The target is a DUF600 domain-containing protein from Bacillales.

Target sequence: MKVFEDYISELQTNLVELCLDFVDRKADEIYMYGSYEPEAYYFNAFFNVQGKMVLKHKLNDTSFEKNNHLYDLSTQRQIEFQRIGTEILGEIHKRSMEFNSEMPTEMKLRYIRKNNKLQGTYNYDVVYSHDDELLPNNVFKAWFEDVKEGKKRNEC

Starting minibinder: MLTYRERLLKAAAEYLAEKFGISEEEAEEIVEKIMSGELKSVEDANQKSENGILRVLLEDFDPVRIV

All structures and binding outcomes here are computed predictions, not measurements.

## Round 1: L54M/R65K

L54, in the binder's third helix, rests against target T75 and I79. R65, in the binder's C-terminal tail, pairs its backbone with target Y41 and touches T86. When L54M/R65K is introduced into the starting design, predicted binding declines. The model cannot place this variant reliably, so its contacts offer no explanation, and either mutation could be responsible.

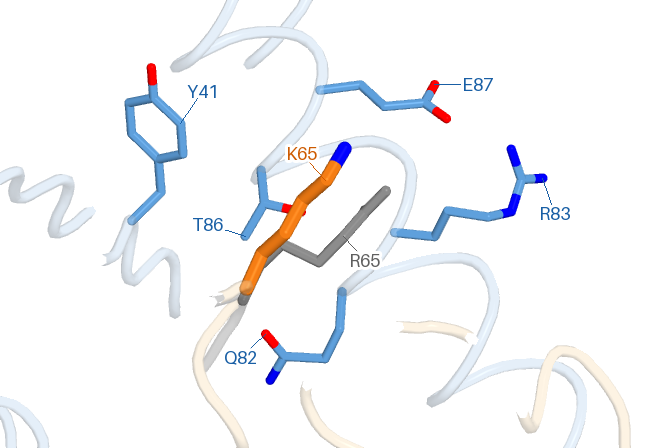
R65K near target Y41, T86 and E87, with the old side chain in gray, the new one in orange and target residues in blue. These views use one predicted model apiece and draw its polar contacts as dashes; the text goes by what most predictions agree on, which may be fewer bonds.

## Round 2: P63N

Tail residue P63 lies against target N44 and Q82. Per the model, P63N probably leaves recognition of the target intact. Asparagine has the backbone NH that proline lacks, and N63 forms a backbone hydrogen bond with target F43. However, binder D62 loses touch with target Y42 and N137, so gain and loss may cancel. The starting design is kept.

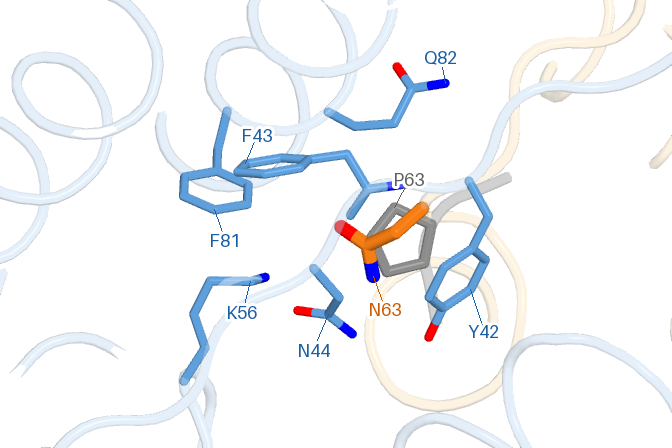
P63N beside target F43, N44 and Q82.

## Round 3: N51L/P63N

The same proline replacement comes with a change at binder N51, which only grazes target T75 from the third helix. The prediction for N51L/P63N places it level with the starting design. L51 finds no lasting contact, so its hydrophobic side chain seems to add nothing. N63 again bonds to target F43, while binder D62 loses its hydrogen bond to target N44. Neither mutation is kept.

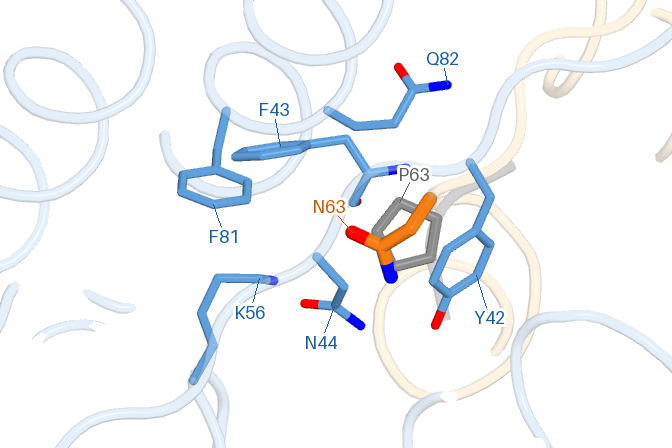
P63N with target Y42, F43 and N44.

## Round 4: F61L/R65K

Consider F61L/R65K. Binder F61, at the end of the third helix, brushes target L135 and N137, while R65 lies along target Y41 and T86. Relative to the starting design, predicted affinity is lowered, and no dependable complex emerges. R65K is shared with round 1, but its partner mutations prevent assigning it the blame.

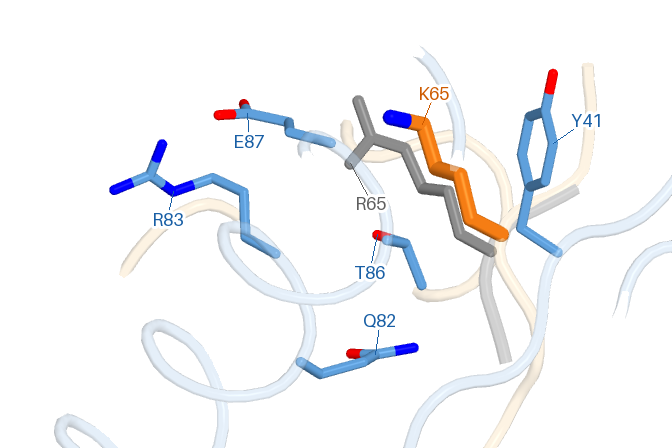
R65K near target Y41, R83 and T86.

## Round 5: L58R/V67W

L58, in the binder's third helix, sits on target Q78 and I79. The terminal V67 pairs its backbone with target E39 and leans on Y41. L58R/V67W likely makes the binder looser than the starting design. The binding mode is uncertain. A charge beside target I79 or a bulky ring at the tail's end might fit poorly, but the effects cannot be separated.

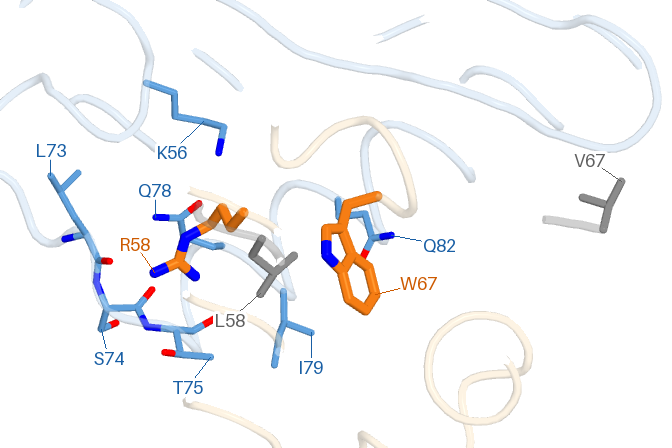
L58R/V67W laid onto the earlier design's pose, with target T75, Q78 and I79.

## Round 6: Y4L/D62N

Y4, in the binder's first helix, spreads across target E37, A40, Y128, S129 and P136. Tail residue D62 touches target Y42 and N137 and hydrogen-bonds to N44. With Y4L/D62N, predicted binding improves over the starting design, and both mutations are carried forward.

L4 retains only target Y128, so broader contact at this position does not explain the gain. N62 lies against target Y42 and N44 and hydrogen-bonds to the backbone of F43. Its amide can donate a hydrogen bond, which aspartate's carboxylate cannot, and that plausibly suits the edge of a strand. Binder L39 also settles onto target I79.

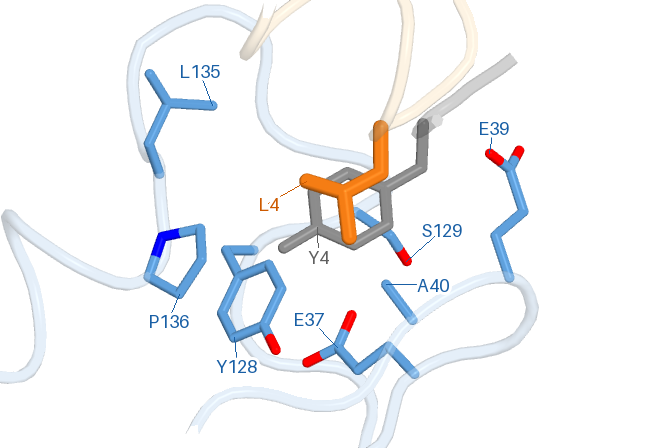
Y4L among target A40, Y128, S129 and P136.

## Round 7: K48A/P63N

Binder loop residue K48 has no stable target contact, and P63 now hydrogen-bonds through its backbone to target Q82. When K48A/P63N enters the best design so far, modelled binding declines. A48 also stays clear of the target. N63 takes up the bond with target F43, while binder N62 loses its contacts with target Y42, F43 and N44. The two asparagines may compete for one site, which would explain why P63N costs nothing beside D62, although K48A could contribute.

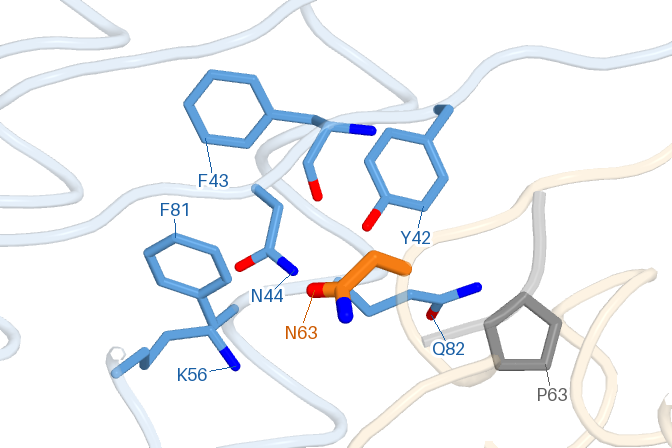
P63N near target Y42, F43 and N44, with the old binder laid onto the new pose.

## Round 8: S41T/V42L

In a binder loop, S41 skims target Q76 and I79, while V42 nestles against T75 and Q76 and makes a backbone hydrogen bond to Q76. Per the model, S41T/V42L probably impairs recognition of the target. T41 holds no contact, and L42 shifts to target I79, giving up the hydrogen bond. Binder L58 also leaves target Q78. The larger side chains may unseat the loop from this target helix.

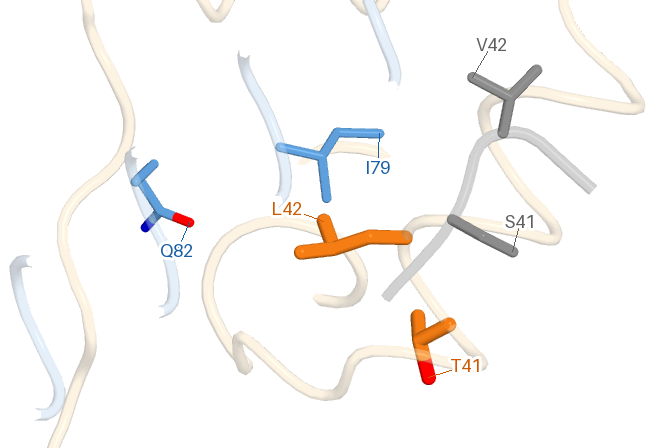
S41T/V42L near target I79 and Q82, with the old binder laid onto the new pose.

## Round 9: L58V/R65L

Binder L58 now touches target Q78, and R65 keeps its pairing with target Y41 and its contact with T86. The prediction places L58V/R65L below the best design so far. V58 still reaches Q78, but L65 only grazes the target. The tail's backbone bonds to target Y41 and E39 both disappear, suggesting that it peels away from the strand. Leucine may suit this polar neighborhood poorly, though it is not tested alone.

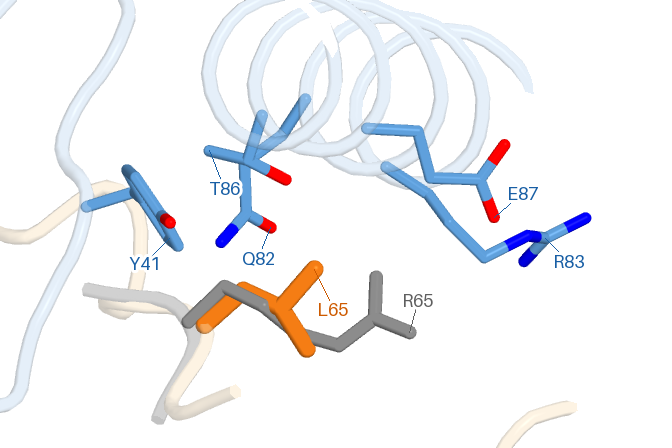
R65L near target Y41, Q82 and T86.

## Round 10: N62D

Consider N62D, which restores aspartate where the binder's asparagine touches target Y42 and N44 and bonds to the F43 backbone. Relative to the best design so far, computed affinity is lowered. D62 hydrogen-bonds to target Y42 and N44 but misses F43. This single reversion shows that N62 contributes to the predicted gain of round 6, probably by donating a hydrogen bond to the backbone carbonyl.

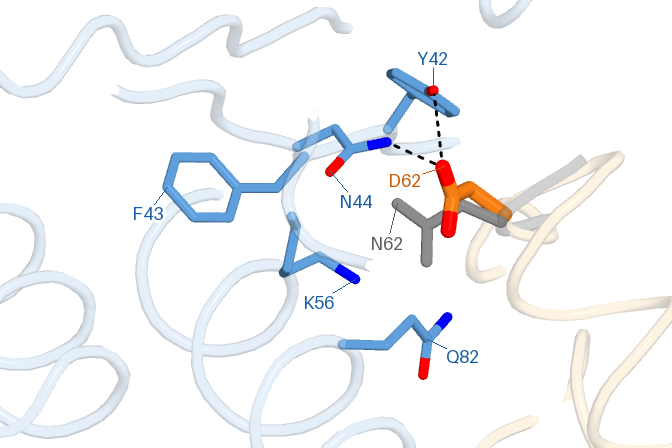
N62D beside target Y42, F43 and N44.

## Round 11: N62S/R65K

Both mutations fall in the binder's tail, where N62 bonds to target F43 and R65 pairs with target Y41. N62S/R65K likely gives a looser binder than the best design so far. K65 preserves the Y41 pairing and the T86 contact. S62 bonds to target N44 but not F43, perhaps because serine is too short. That loss echoes round 10, though a cost from lysine remains possible.

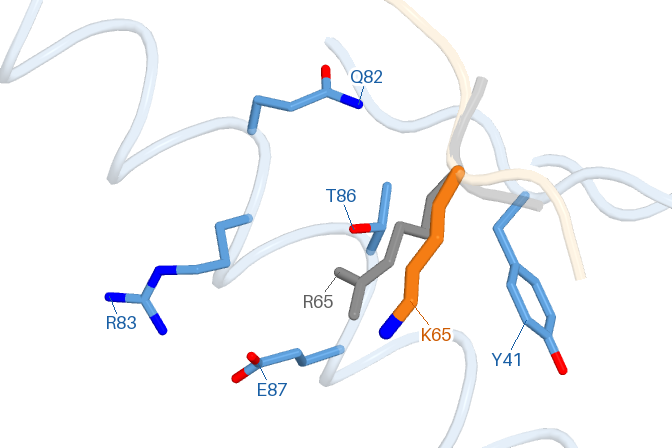
R65K alongside target Y41, T86 and E87.

## Round 12: N62D/P63F

Binder N62 holds the target's F43 backbone, and neighboring P63 bonds through its own backbone to target Q82. Under N62D/P63F, predicted binding deteriorates against the best design so far. D62 again lacks the F43 bond, while F63 loses the Q82 bond and makes only glancing contact with target Y42 and Q82. The ring seems to find no pocket, but N62D alone could account for a decline.

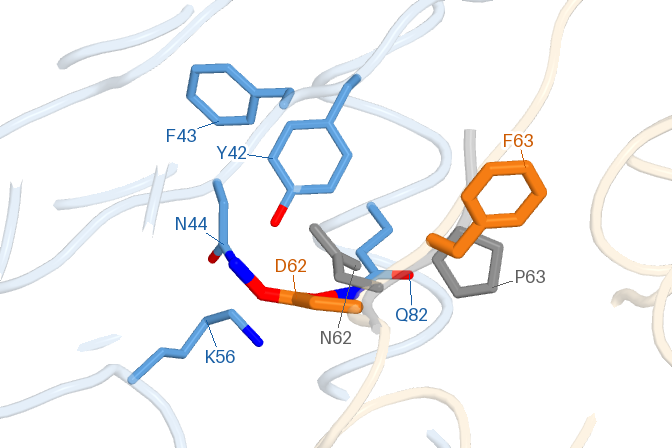
N62D/P63F near target Y42, N44 and Q82.

## Round 13: I53V/V64P

I53, in the binder's third helix, makes no lasting target contact, while tail residue V64 covers target A40, Y41 and Y42. When I53V/V64P is introduced into the best design so far, predicted binding improves, and both mutations are carried forward.

V53 remains off the interface. P64 keeps target A40 and Y42, and binder L58 regains target I79. Consecutive prolines may stiffen the tail in its bound shape, reducing the cost of ordering it. The smaller V53 could also adjust the binder's internal packing, so neither mutation earns sole credit.

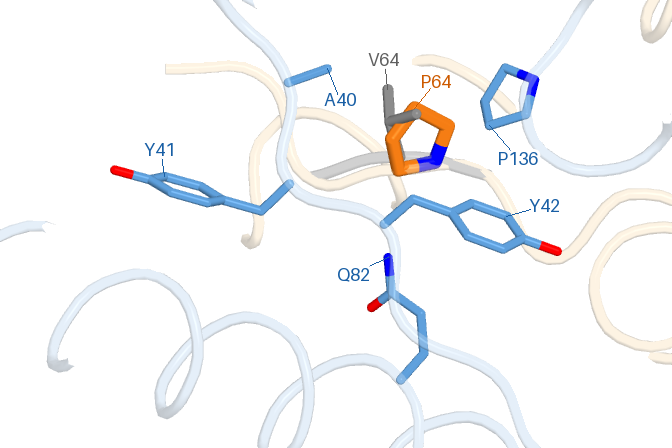
V64P against target A40, Y41 and Y42.

## Round 14: L54K/N62D

Binder L54 rests on target T75 and I79, and N62 supplies the bond to target F43. Per the model, L54K/N62D probably impairs recognition severely, leaving no reliable placement. The drop is greater than for N62D alone in round 10, albeit in a different background. Lysine may add to it by putting a charge against the hydrophobic side chain of target I79.

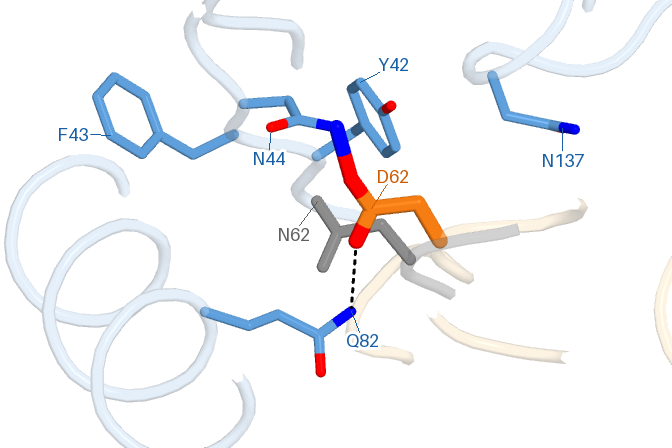
N62D near target Y42, F43, N44 and N137.

## Round 15: L4Y/N62D

This pair undoes round 6, replacing binder L4, which touches target Y128, and N62, which bonds to target F43. The prediction puts L4Y/N62D far below the best design so far. With no trustworthy complex, contacts cannot explain the drop. It supports keeping L4 and N62 together without isolating the value of leucine.

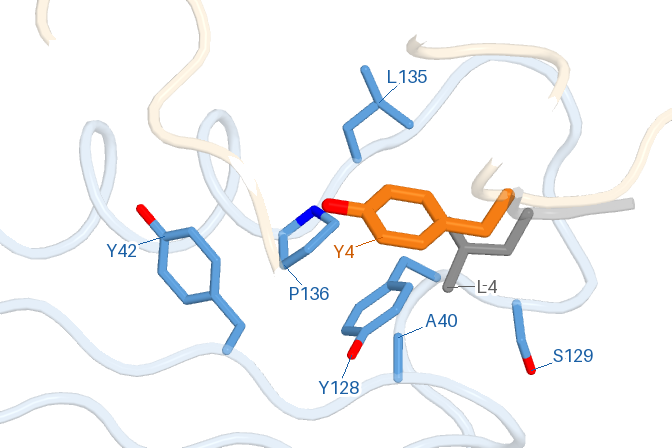
L4Y near target A40, Y128 and P136.

## Round 16: R7M/P63M

Consider R7M/P63M. From the binder's first helix, R7 hydrogen-bonds to the backbones of target Y128, D131 and L134 and lies against D132 and L135. Binder P63 bonds to target Q82. Expected affinity is sharply lowered relative to the best design so far, and the binding mode becomes uncertain. Methionine cannot replace arginine's array of hydrogen-bond donors, a plausible cause, although removing the proline may also loosen the tail.

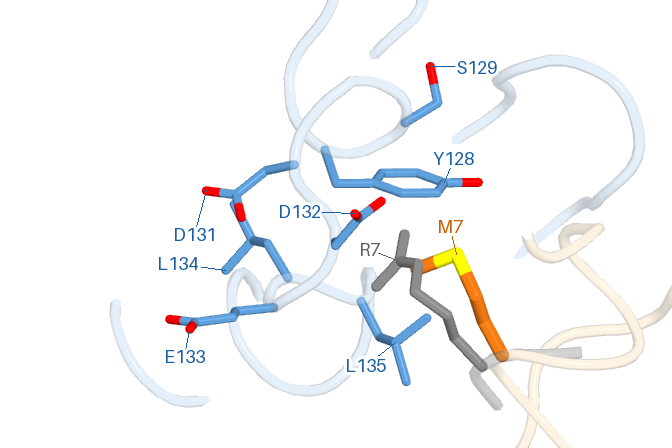
R7M beside target Y128, D131, D132 and L134.

## Round 17: D60E

D60, late in the binder's third helix, makes only marginal contact with target N137. D60E likely makes the binder tighter than the best design so far, and it is carried forward. E60 hydrogen-bonds to N137 through its backbone, and binder R65 gains a salt bridge with target E87. Neither interaction uses the new side chain, so the benefit is probably indirect. Glutamate favors helices more than aspartate does and may help position the tail.

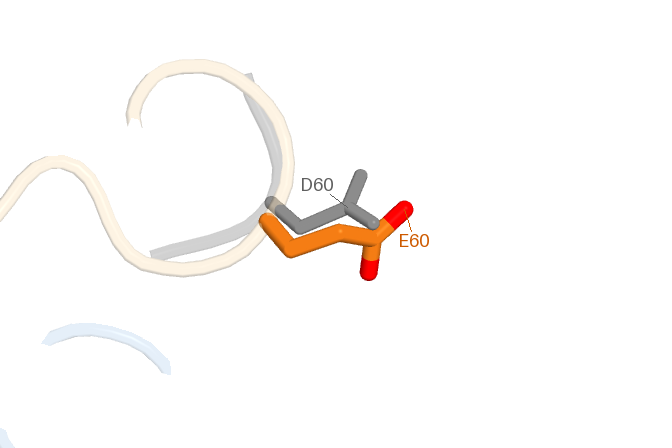
D60E, with no target residue close enough to be drawn.

## Round 18: L4Q

Binder L4 rests on target Y128, one helical turn from binder R7. With L4Q, predicted binding deteriorates greatly against the best design so far. Q4 keeps Y128 and adds hydrogen bonds to the backbones of target E37 and P38. However, binder R7 loses its bond to target Y128 and its contact with L135, and binder N62 loses target Y42. The new polar contacts may draw the binder away from more valuable ones.

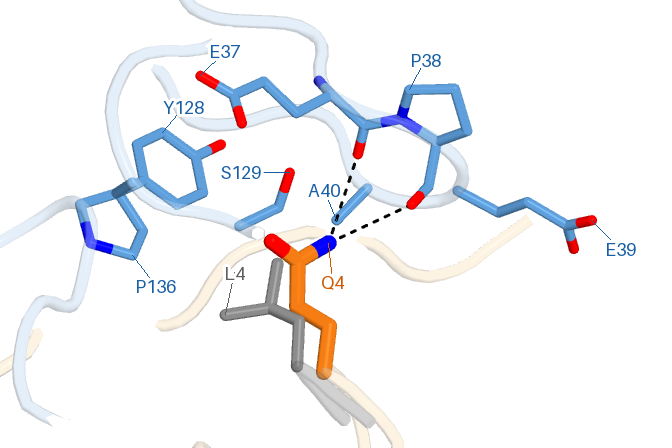
L4Q among target E37, P38 and Y128.

## What the target wants

The best design overall is that of round 17. It carries Y4L/I53V/D60E/D62N/V64P and is predicted to bind far better than the start, with a confidently modelled interface.

Final sequence: MLTLRERLLKAAAEYLAEKFGISEEEAEEIVEKIMSGELKSVEDANQKSENGVLRVLLEEFNPPRIV

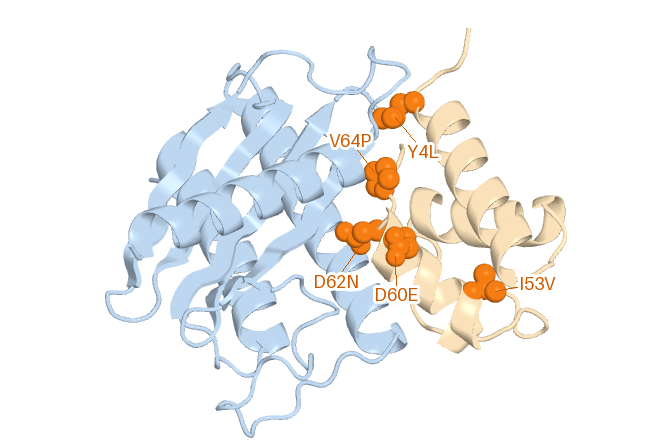
The final complex, with the target in pale blue, the binder in pale orange and side chains that differ from the start as orange spheres.

The predictions favor a binder that holds three areas. Along the target's E39 to N44 segment, they favor a tail whose backbone pairs with Y41 and E39 through binder positions 65 and 67. Asparagine at 62 bonds to target F43, and R65 reaches target E87. Prolines at 63 and 64 and glutamate at 60 may hold this arrangement in place. At the target's Y128 to L135 loop, they favor leucine at 4 and retain R7 as a backbone hydrogen-bond donor, with binder L8 against target L135. On the target helix bearing T75 to I79, the best design uses aliphatic side chains at binder positions 39, 42, 54 and 58.

The clearest substitutions to avoid, each tested alone, are aspartate at 62 and glutamine at 4. Evidence from paired mutations also cautions against charges at 54 or 58, larger residues at 41 and 42, replacing R7 or R65, and replacing P63 once N62 is present. Added hydrogen bonds appear to help only when the existing anchors stay in place.